A site that mixes exposed hydrocarbon with charged groups asks a binder to cover the first without stranding the second away from water. The target here, a bacterial ArsR family transcriptional regulator, posed that problem across a helix bearing both nonpolar side chains and arginines, an adjoining loop and a short strand. All structures and changes in binding described here were computed, and none has been checked by experiment.

Target sequence: MSVRRLHIGIRNAAERSTALREAMRRVASGDRPAEKAGLYFENIEELRRILTEKRLELLFAISRHRPESVHQLAGLVERDYKNVNTDITLLHGLGLVTLETKAGKGRAQVPKVPYDEIQVTIDLRNQRPAHAA

Starting binder, a 64-residue minibinder: QDEAEFEETVDRVLDHYFPYFPPDEILEIILKRFGKSPDSFESKGEREKFIERILKVFDKWESR

Computed backbone of the complex, before any changes:
């Protein structure tokens, strides 16, 4: 059984464009996708802005404690439910959290982390600093 | 009109997913919005034509 790993890296817009065009060509020809699951941020500042310490704490809490609802999760991390739900929605949109609706009248959403490990790679050789528009 | 809806659908996926997501996932999401997957095409030619339509929209989207 292999470790489920998510790769996080830095990839500028030109690199993302090239990668998407190549993925299109591979699928058109019938070749298998080659790229691992991952997230790519424009630069380090974007990565830090999106994946804050408090949001990463949610991932740890979900993985370690397996809460049965977002409400239970909020209690575990001692944060306001509304703020935790906002963070969970963002993490869900990035694919870092999945939400499963429990059967029954409560319809609680159960947050889960679909990875065992998150690996962040910063390539020091490939230095193209982001420029603010 | 059918082409305009095609472009709008692809544009929305690109607007939302292109900044962060891996390319194979973006492409799968686009295909799914049209009820398709890489394996669902009846022929290689049909798949190639459909991907080419997506590529043309991406070219246009990127040039903005």
């Amino acid at each position: 059984m292999s470790v489920r790993r998510l790769h996080i890296g830095i990839r500028n817009a030109a690199e993302r464009s090239t990668a998407l065009r190549e993925a299109m060509r591979r699928v058109a020809s019938g070749d298998r996708p080659a790229e691992k699951a991952g997230l790519y941020f424009e630069n380090i500042e974007e990565l830090r802005r999106i994946l804050t310490e408090k949001r990463l704490e949610l991932l740890f809490a979900i993985s370690r404690h397996r809460p049965e609802s977002v409400h239970q999760l909020a209690g575990l991390v001692e944060r306001d439910y509304k703020n935790v739900n906002t963070d969970i929605t963002l993490l869900h949109g990035l694919g870092l959290v999945t939400l499963e609706t429990k059967a029954g009248k409560g319809r609680a959403q159960v947050p889960k982390v679909p990875y065992d490990e998150i690996q962040v790679t910063i390539d020091l050789r490939n230095q193209r600093p982001a420029h603010a528009a | 009109q059918d082409e305009a809806e095609f472009e709008e659908t692809v544009d929305r996926v690109l607007d939302h997913y292109f900044p962060y997501f891996p390319p194979d996932e973006i492409l799968e999401i686009i295909l799914k919005r049209f009820g398709k997957s890489p394996d669902s095409f009846e022929s290689k030619g049909e798949r190639e034509k459909f991907i080419e339509r997506i590529l043309k929209v991406f070219d246009k989207w990127e040039s903005r």

Each variant was built on and compared with the reference, the best design up to that point. Mutations are always in the binder, and residues of the target are identified as such.

## Variant 1: positions 18 and 59

The first variant had tyrosine in place of Phe18 and serine in place of Asp59. Phe18, in a loop, lay against target Arg16, Ser17 and Leu20, while Asp59, in helix 3, formed a salt bridge with target Arg21. Predicted binding was essentially unchanged, and the starting design remained the reference. Tyr18 hydrogen-bonded to the backbone of target Ser17, and Ser59 reached Arg21 with a neutral hydrogen bond. A small gain and loss may have cancelled.

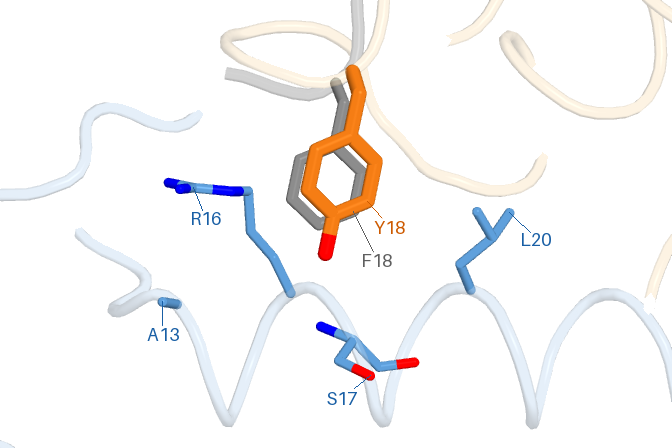
Tyrosine in place of Phe18 near target Arg16, Ser17 and Leu20, with the old side chain gray, the new one orange and target residues blue. Throughout, dashed lines are the polar contacts of just the one model drawn; the text goes by what most predictions agree on, which may be fewer bonds.

## Variant 2: positions 20 and 21

Arginine was put in place of both Tyr20 and Phe21. Tyr20 paired its backbone with target Tyr40, touched target Phe41 and Leu94, and hydrogen-bonded to target Glu46; Phe21 rested on target Leu39 and Leu94. The modelled interface held level, and neither mutation was kept. Arg20 lost the backbone pairing and came near target Arg49, but formed a salt bridge with Glu46. Arg21 of the binder hydrogen-bonded to the backbone of target Gly93. These polar bonds perhaps compensated for the missing rings.

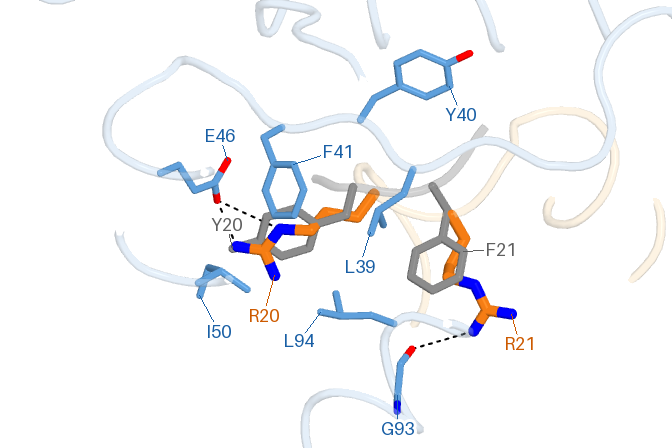
Arginines in place of Tyr20 and Phe21, beside target Leu39, Phe41, Glu46, Gly93 and Leu94.

## Variant 3: position 51

Valine went in place of Ile51, which faced target Met24, Val27 and Ala28 from helix 3. Predicted binding hardly moved, so isoleucine stayed. Valine reached the same residues, suggesting that either branched hydrocarbon could cover this patch.

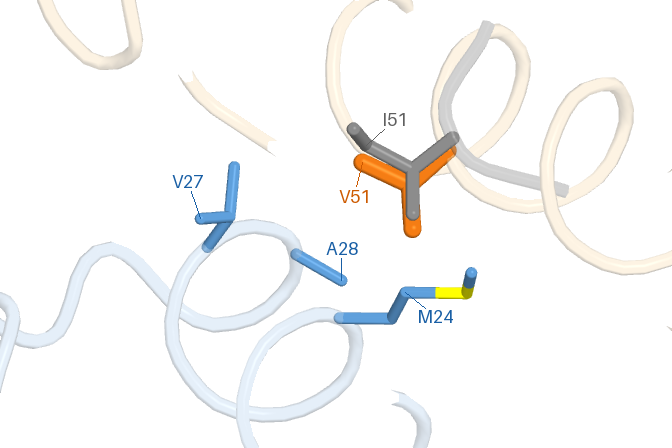
Valine in place of Ile51, with target Met24, Val27 and Ala28.

## Variant 4: positions 23 and 59

This variant carried leucine in place of Pro23 and proline in place of Asp59. Pro23, at the start of helix 2, touched target Ala19, Leu20, Ala23 and Glu35, and Asp59 paired with target Arg21. The modelled interface deteriorated, and the variant was dropped. Leu23 gained a backbone hydrogen bond to target Gly38 but left Ala23 and Glu35, and the binder's Tyr20 lost its strand pairing. Pro59 made no lasting contact and, lacking an amide hydrogen, may have strained its helix. Either mutation could have been responsible.

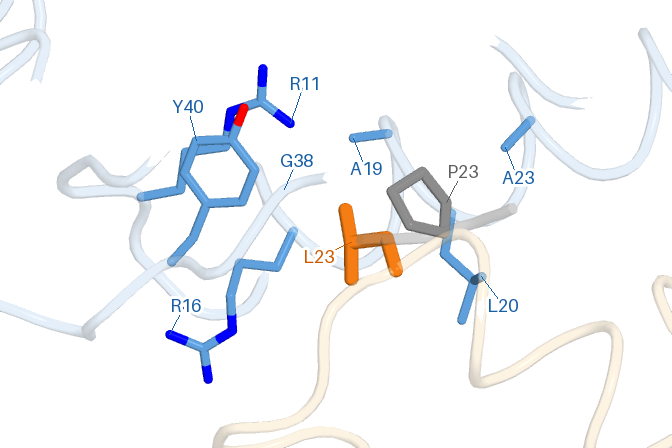
Leucine in place of Pro23, near target Ala19, Leu20, Ala23 and Gly38.

## Variant 5: positions 18 and 19

Tyrosine in place of Phe18 was now combined with lysine in place of Pro19. Phe18 lay along target Arg16, Ser17 and Leu20, whereas Pro19 only grazed target Arg16 and Tyr40. The pair was predicted to strengthen binding and gave the new reference. Tyr18 again bonded to the Ser17 backbone. Lys19 made a backbone hydrogen bond to Arg16 and a salt bridge with target Glu46, despite the nearby positive charge of target Arg49. That bridge plausibly helped, although lysine was never tested alone.

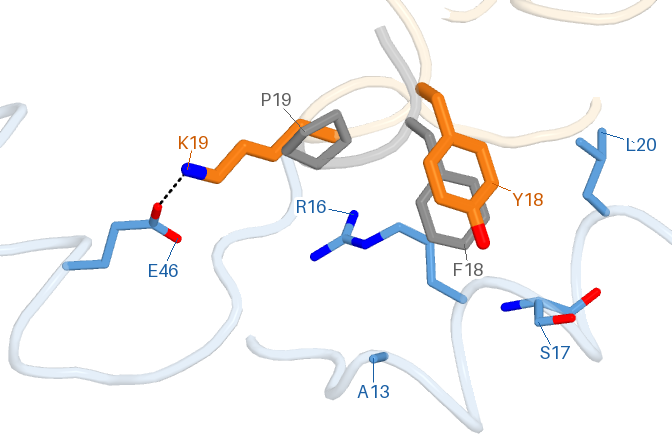
Tyrosine in place of Phe18 and lysine in place of Pro19, with target Arg16, Ser17, Leu20 and Glu46.

## Variant 6: positions 38 and 59

Phenylalanine was introduced in place of Pro38, a loop residue touching target Val27, and glutamate in place of Asp59, the partner of target Arg21. The modelled interface improved, and both mutations were carried forward. Phe38 spanned Val27 and target Pro33, while Glu59 preserved the salt bridge. Broader nonpolar coverage was a likely benefit, but the longer acid may also have contributed.

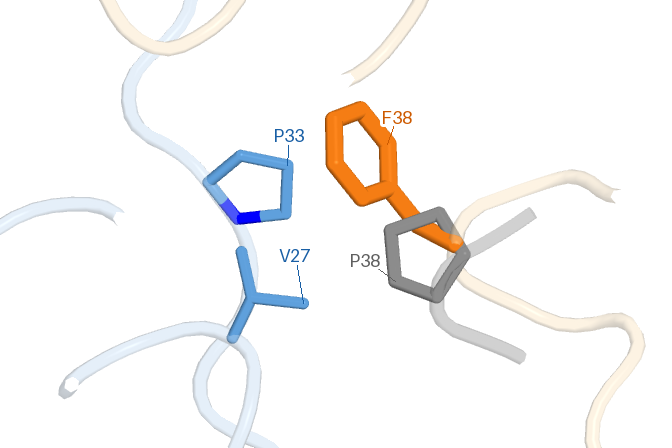
Phenylalanine in place of Pro38, beside target Val27 and Pro33.

## Variant 7: positions 19 and 21

Next came serine in place of Lys19, which paired with target Glu46, and leucine in place of Phe21, which covered target Leu39 and Leu94. Binding was predicted to weaken sharply, and the reference stood. Ser19 offered a backbone hydrogen bond to target Arg16 but no salt bridge, and Leu21 merely brushed Arg16. The binder's Tyr20 also lost hold of target Phe41 and Glu46, suggesting that these loop residues supported one another.

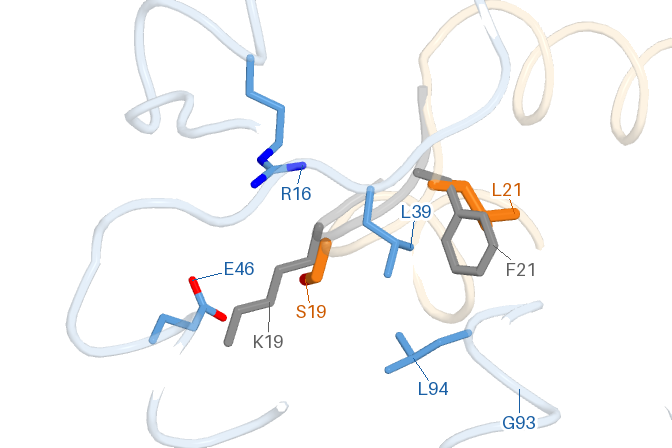
Serine in place of Lys19 and leucine in place of Phe21, with target Arg16, Leu39, Glu46 and Leu94.

## Variant 8: position 48

Glutamine was tried in place of Glu48, a helix 3 residue resting on target Ala28. The modelled interface was about as good as before, and glutamate was retained. Gln48 made the same contact, so the charge apparently mattered little.

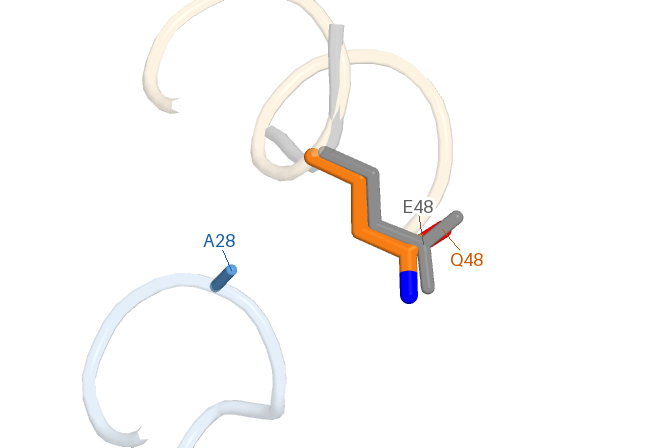
Glutamine in place of Glu48, next to target Ala28.

## Variant 9: position 22

Leucine was set in place of Pro22, the loop residue lying against target Gly38 and Tyr40. The modelled interface deteriorated severely, and proline stayed. Leu22 kept those contacts and added target Ala37, but the binder's Phe21 left target Leu39 and its Pro23 left target Ala23. Proline's ring restricts the backbone, which probably helped to position both neighbours.

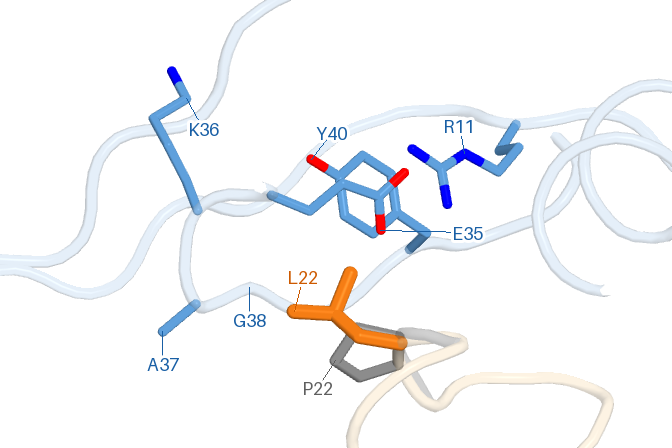
Leucine in place of Pro22, near target Ala37, Gly38 and Tyr40.

## Variant 10: positions 27 and 47

The mutations were glutamate in place of Leu27 and lysine in place of Arg47. Leu27, in helix 2, contacted target Leu20, Ala23 and Met24; Arg47, in helix 3, hydrogen-bonded to the backbone of target Val27 and Ala28. The combination was predicted to weaken binding and was discarded. Glu27 put a carboxylate among target Ala23, Met24 and Val27, where nothing could balance its charge. Lys47 kept touching the target helix but lost the hydrogen bonds, and the binder's Glu59 lost its salt bridge. Both mutations were plausible liabilities.

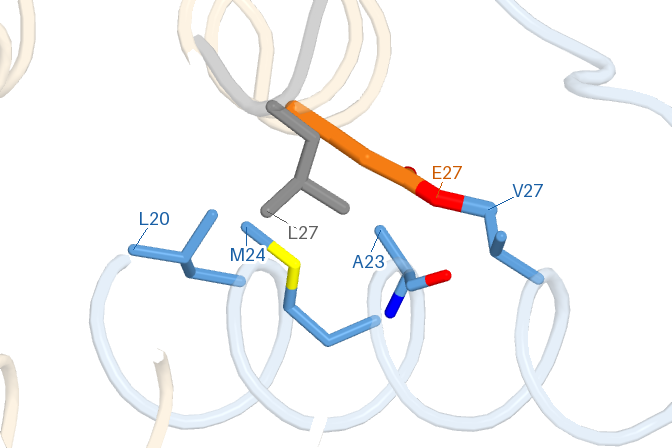
Glutamate in place of Leu27, among target Leu20, Ala23, Met24 and Val27.

## Variant 11: positions 58 and 62

Helix 3 received tyrosine in place of Phe58 and methionine in place of Glu62. Phe58 covered target Ser17, Leu20, Arg21 and Met24, and Glu62 made polar bonds to Ser17 and Arg21. Predicted binding remained much the same, leaving the reference in place. Tyr58 retained most of the packing and hydrogen-bonded to Ser17, possibly making up for Met62, which found no stable partner.

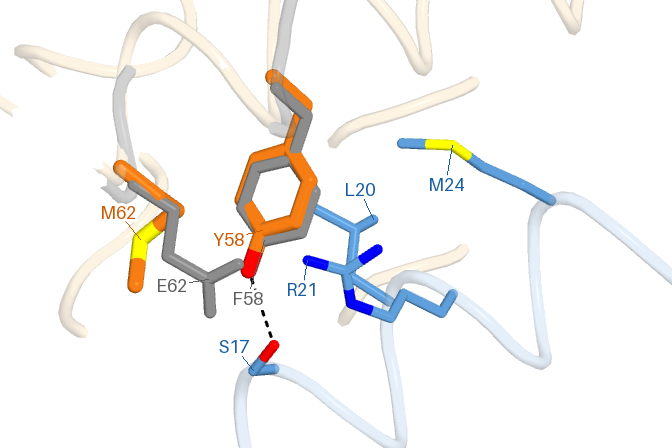
Tyrosine in place of Phe58 and methionine in place of Glu62, with target Ser17, Leu20, Arg21 and Met24.

## Variant 12: position 24

Tyrosine was substituted in place of Asp24, a helix 2 residue that formed a salt bridge with target Arg26, touched target Pro33 and bonded to the backbone of target Ala34. This mutation was predicted to strengthen binding, and the variant became the reference. Tyr24 lay against target Ala23, Val27, Pro33 and Glu35, and the backbones of both Tyr24 and the binder's Glu25 hydrogen-bonded to Glu35. Filling the space between the target's helix and loop seemed to be worth more than the ion pair.

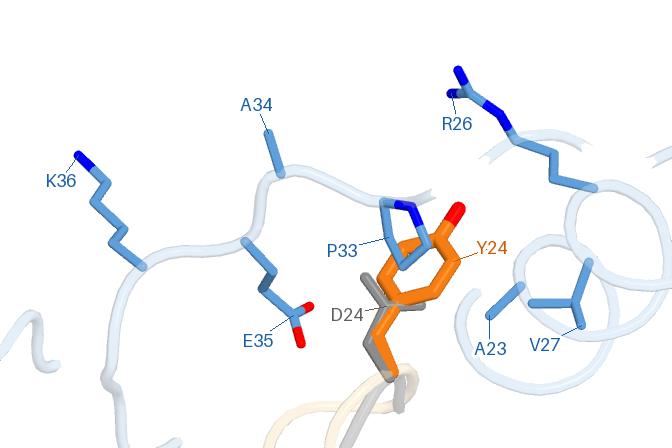
Tyrosine in place of Asp24, with target Ala23, Arg26, Val27, Pro33 and Glu35.

## Variant 13: position 20

Lysine went in place of Tyr20, which paired with the backbone of target Tyr40 and contacted target Phe41, Glu46 and Leu94. The modelled interface deteriorated markedly, so tyrosine was kept. Lys20 retained these partners and formed a salt bridge with Glu46, but the binder's Lys19 lost its own bridge and Phe21 left target Leu39. The adjacent lysines may have competed for the same carboxylate. This would fit the tolerance of arginine in variant 2, when position 19 was still proline.

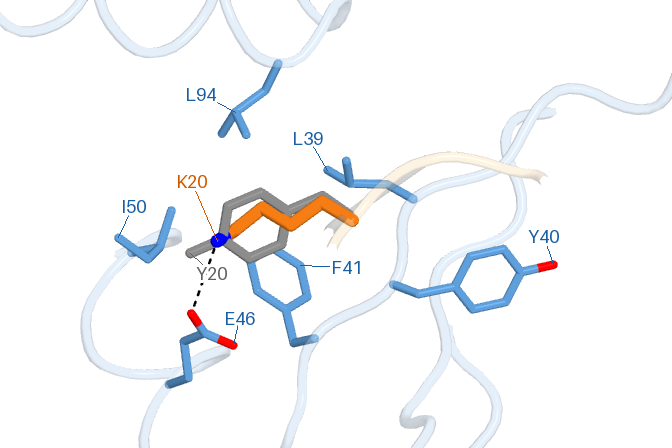
Lysine in place of Tyr20, beside target Tyr40, Phe41, Glu46 and Leu94.

## Variant 14: positions 20 and 24

Lysine in place of Tyr20 was paired with aspartate in place of Tyr24. The former tyrosine had sat by target Phe41 and Glu46, the latter between target Val27 and Pro33. A large loss of binding was predicted, and the variant was set aside. Lys20 again took Glu46 from Lys19, while Asp24 regained target Arg26 but gave up the ring's broad packing. Each mutation had been the less favored choice in a single comparison, so both probably counted.

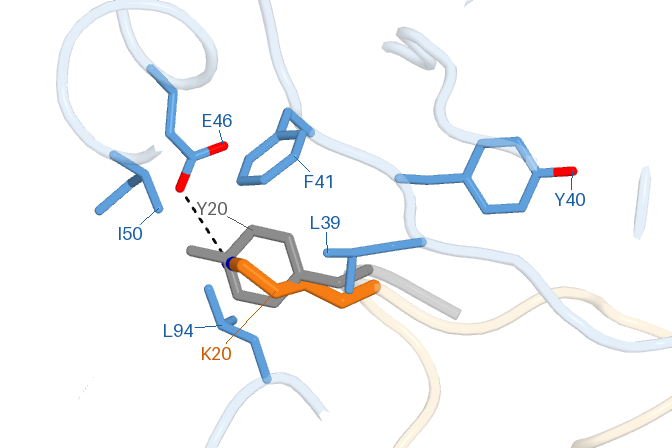
Lysine in place of Tyr20, with target Leu39, Tyr40, Phe41, Glu46 and Leu94.

## Variant 15: positions 21 and 27

Here glycine stood in place of Phe21 and isoleucine in place of Leu27. Phe21 had touched target Leu39 and Leu94, and Leu27 target Leu20, Ala23 and Met24. Binding was predicted to weaken greatly, and neither mutation was adopted. Ile27 preserved leucine's contacts and added target Val27. Gly21 had no consistent contact, and the binder's Pro22 and Pro23 lost some of their packing, making glycine the likelier cause.

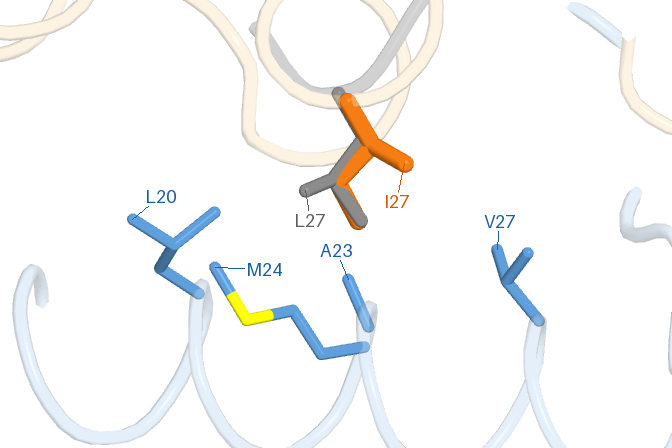
Isoleucine in place of Leu27, among target Leu20, Ala23, Met24 and Val27.

## Variant 16: positions 18 and 24

This variant had valine in place of Tyr18, which lay on target Arg16 and Leu20, and arginine in place of Tyr24, which contacted target Ala23, Val27, Pro33 and Glu35. The modelled interface deteriorated, and both tyrosines stayed. Val18 scarcely reached the target. Arg24 retained only Pro33 and brought its positive charge near target Arg32. Lost packing at either position, or that repulsion, could explain the result.

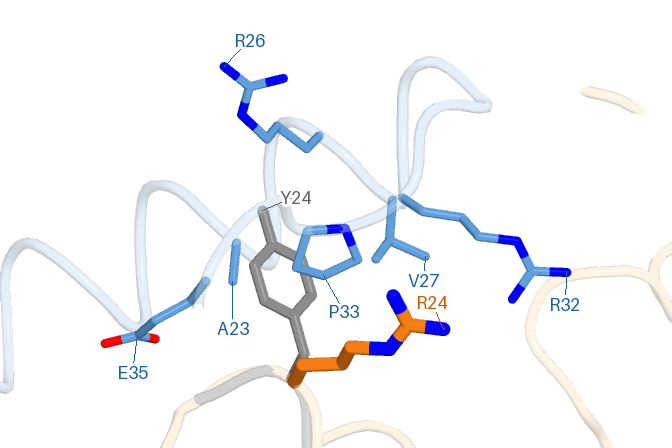
Arginine in place of Tyr24, near target Arg26, Arg32, Pro33 and Glu35.

## Variant 17: position 21

Glycine in place of Phe21, the residue covering target Leu39 and Leu94, was tested alone. It was predicted to weaken binding drastically and was not retained. Gly21 made no lasting contact, the binder's Tyr20 lost its pairing with target Tyr40, and Pro22 left target Glu35 and Gly38. Glycine was thus sufficient for a loss like that in variant 15. A side chain long enough to reach the target, whether phenylalanine or the arginine of variant 2, probably steadied the loop.

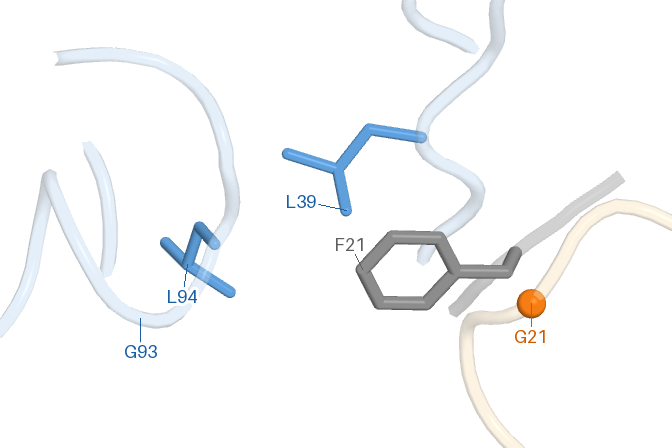
Glycine in place of Phe21, with target Leu39, Gly93 and Leu94.

## The resulting design

The best design was variant 12, which differed from the start by Tyr18, Lys19, Tyr24, Phe38 and Glu59. It was predicted to bind far better than the starting design, and its interface was modelled with confidence.

Final sequence: QDEAEFEETVDRVLDHYYKYFPPYEILEIILKRFGKSFDSFESKGEREKFIERILKVFEKWESR

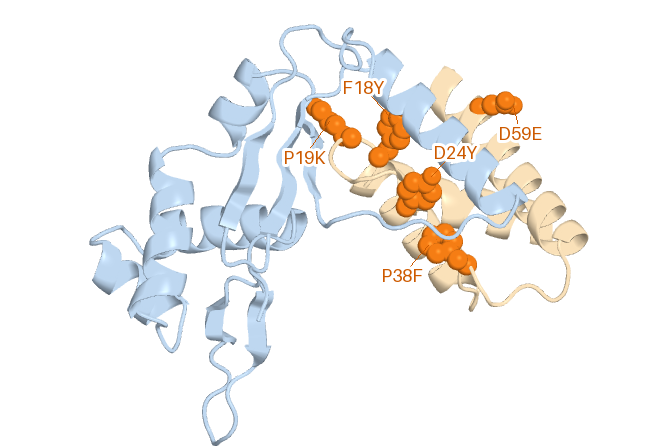
The whole final complex, with the target pale blue, the binder pale orange and side chains that differ from the start as orange spheres.

## What the target asked of a binder

The predictions favored a well-braced binder loop along the target's strand: an aromatic at 18 over target Arg16 and Leu20, lysine at 19 for target Glu46, tyrosine at 20 paired with target Tyr40, phenylalanine at 21 on target Leu39 and Leu94, and prolines at 22 and 23. The largest predicted losses all involved this loop. Glycine at 21, leucine at 22 and a second lysine at 20 were each strongly disfavored.

Along the target's helix and adjoining loop, the models favored tyrosine at 24 over a charged residue. The best design also placed nonpolar side chains at 27, 38, 51 and 58, with Arg47 bonding to the target's backbone and acids at 59 and 62 facing target Arg21. Positions 48 and 51 tolerated conservative changes, whereas a charge at 27 and a proline within helix 3 appeared only in variants predicted to bind more weakly. Overall, the predictions favored covering the nonpolar patches and adding salt bridges only where they left neighbouring contacts intact.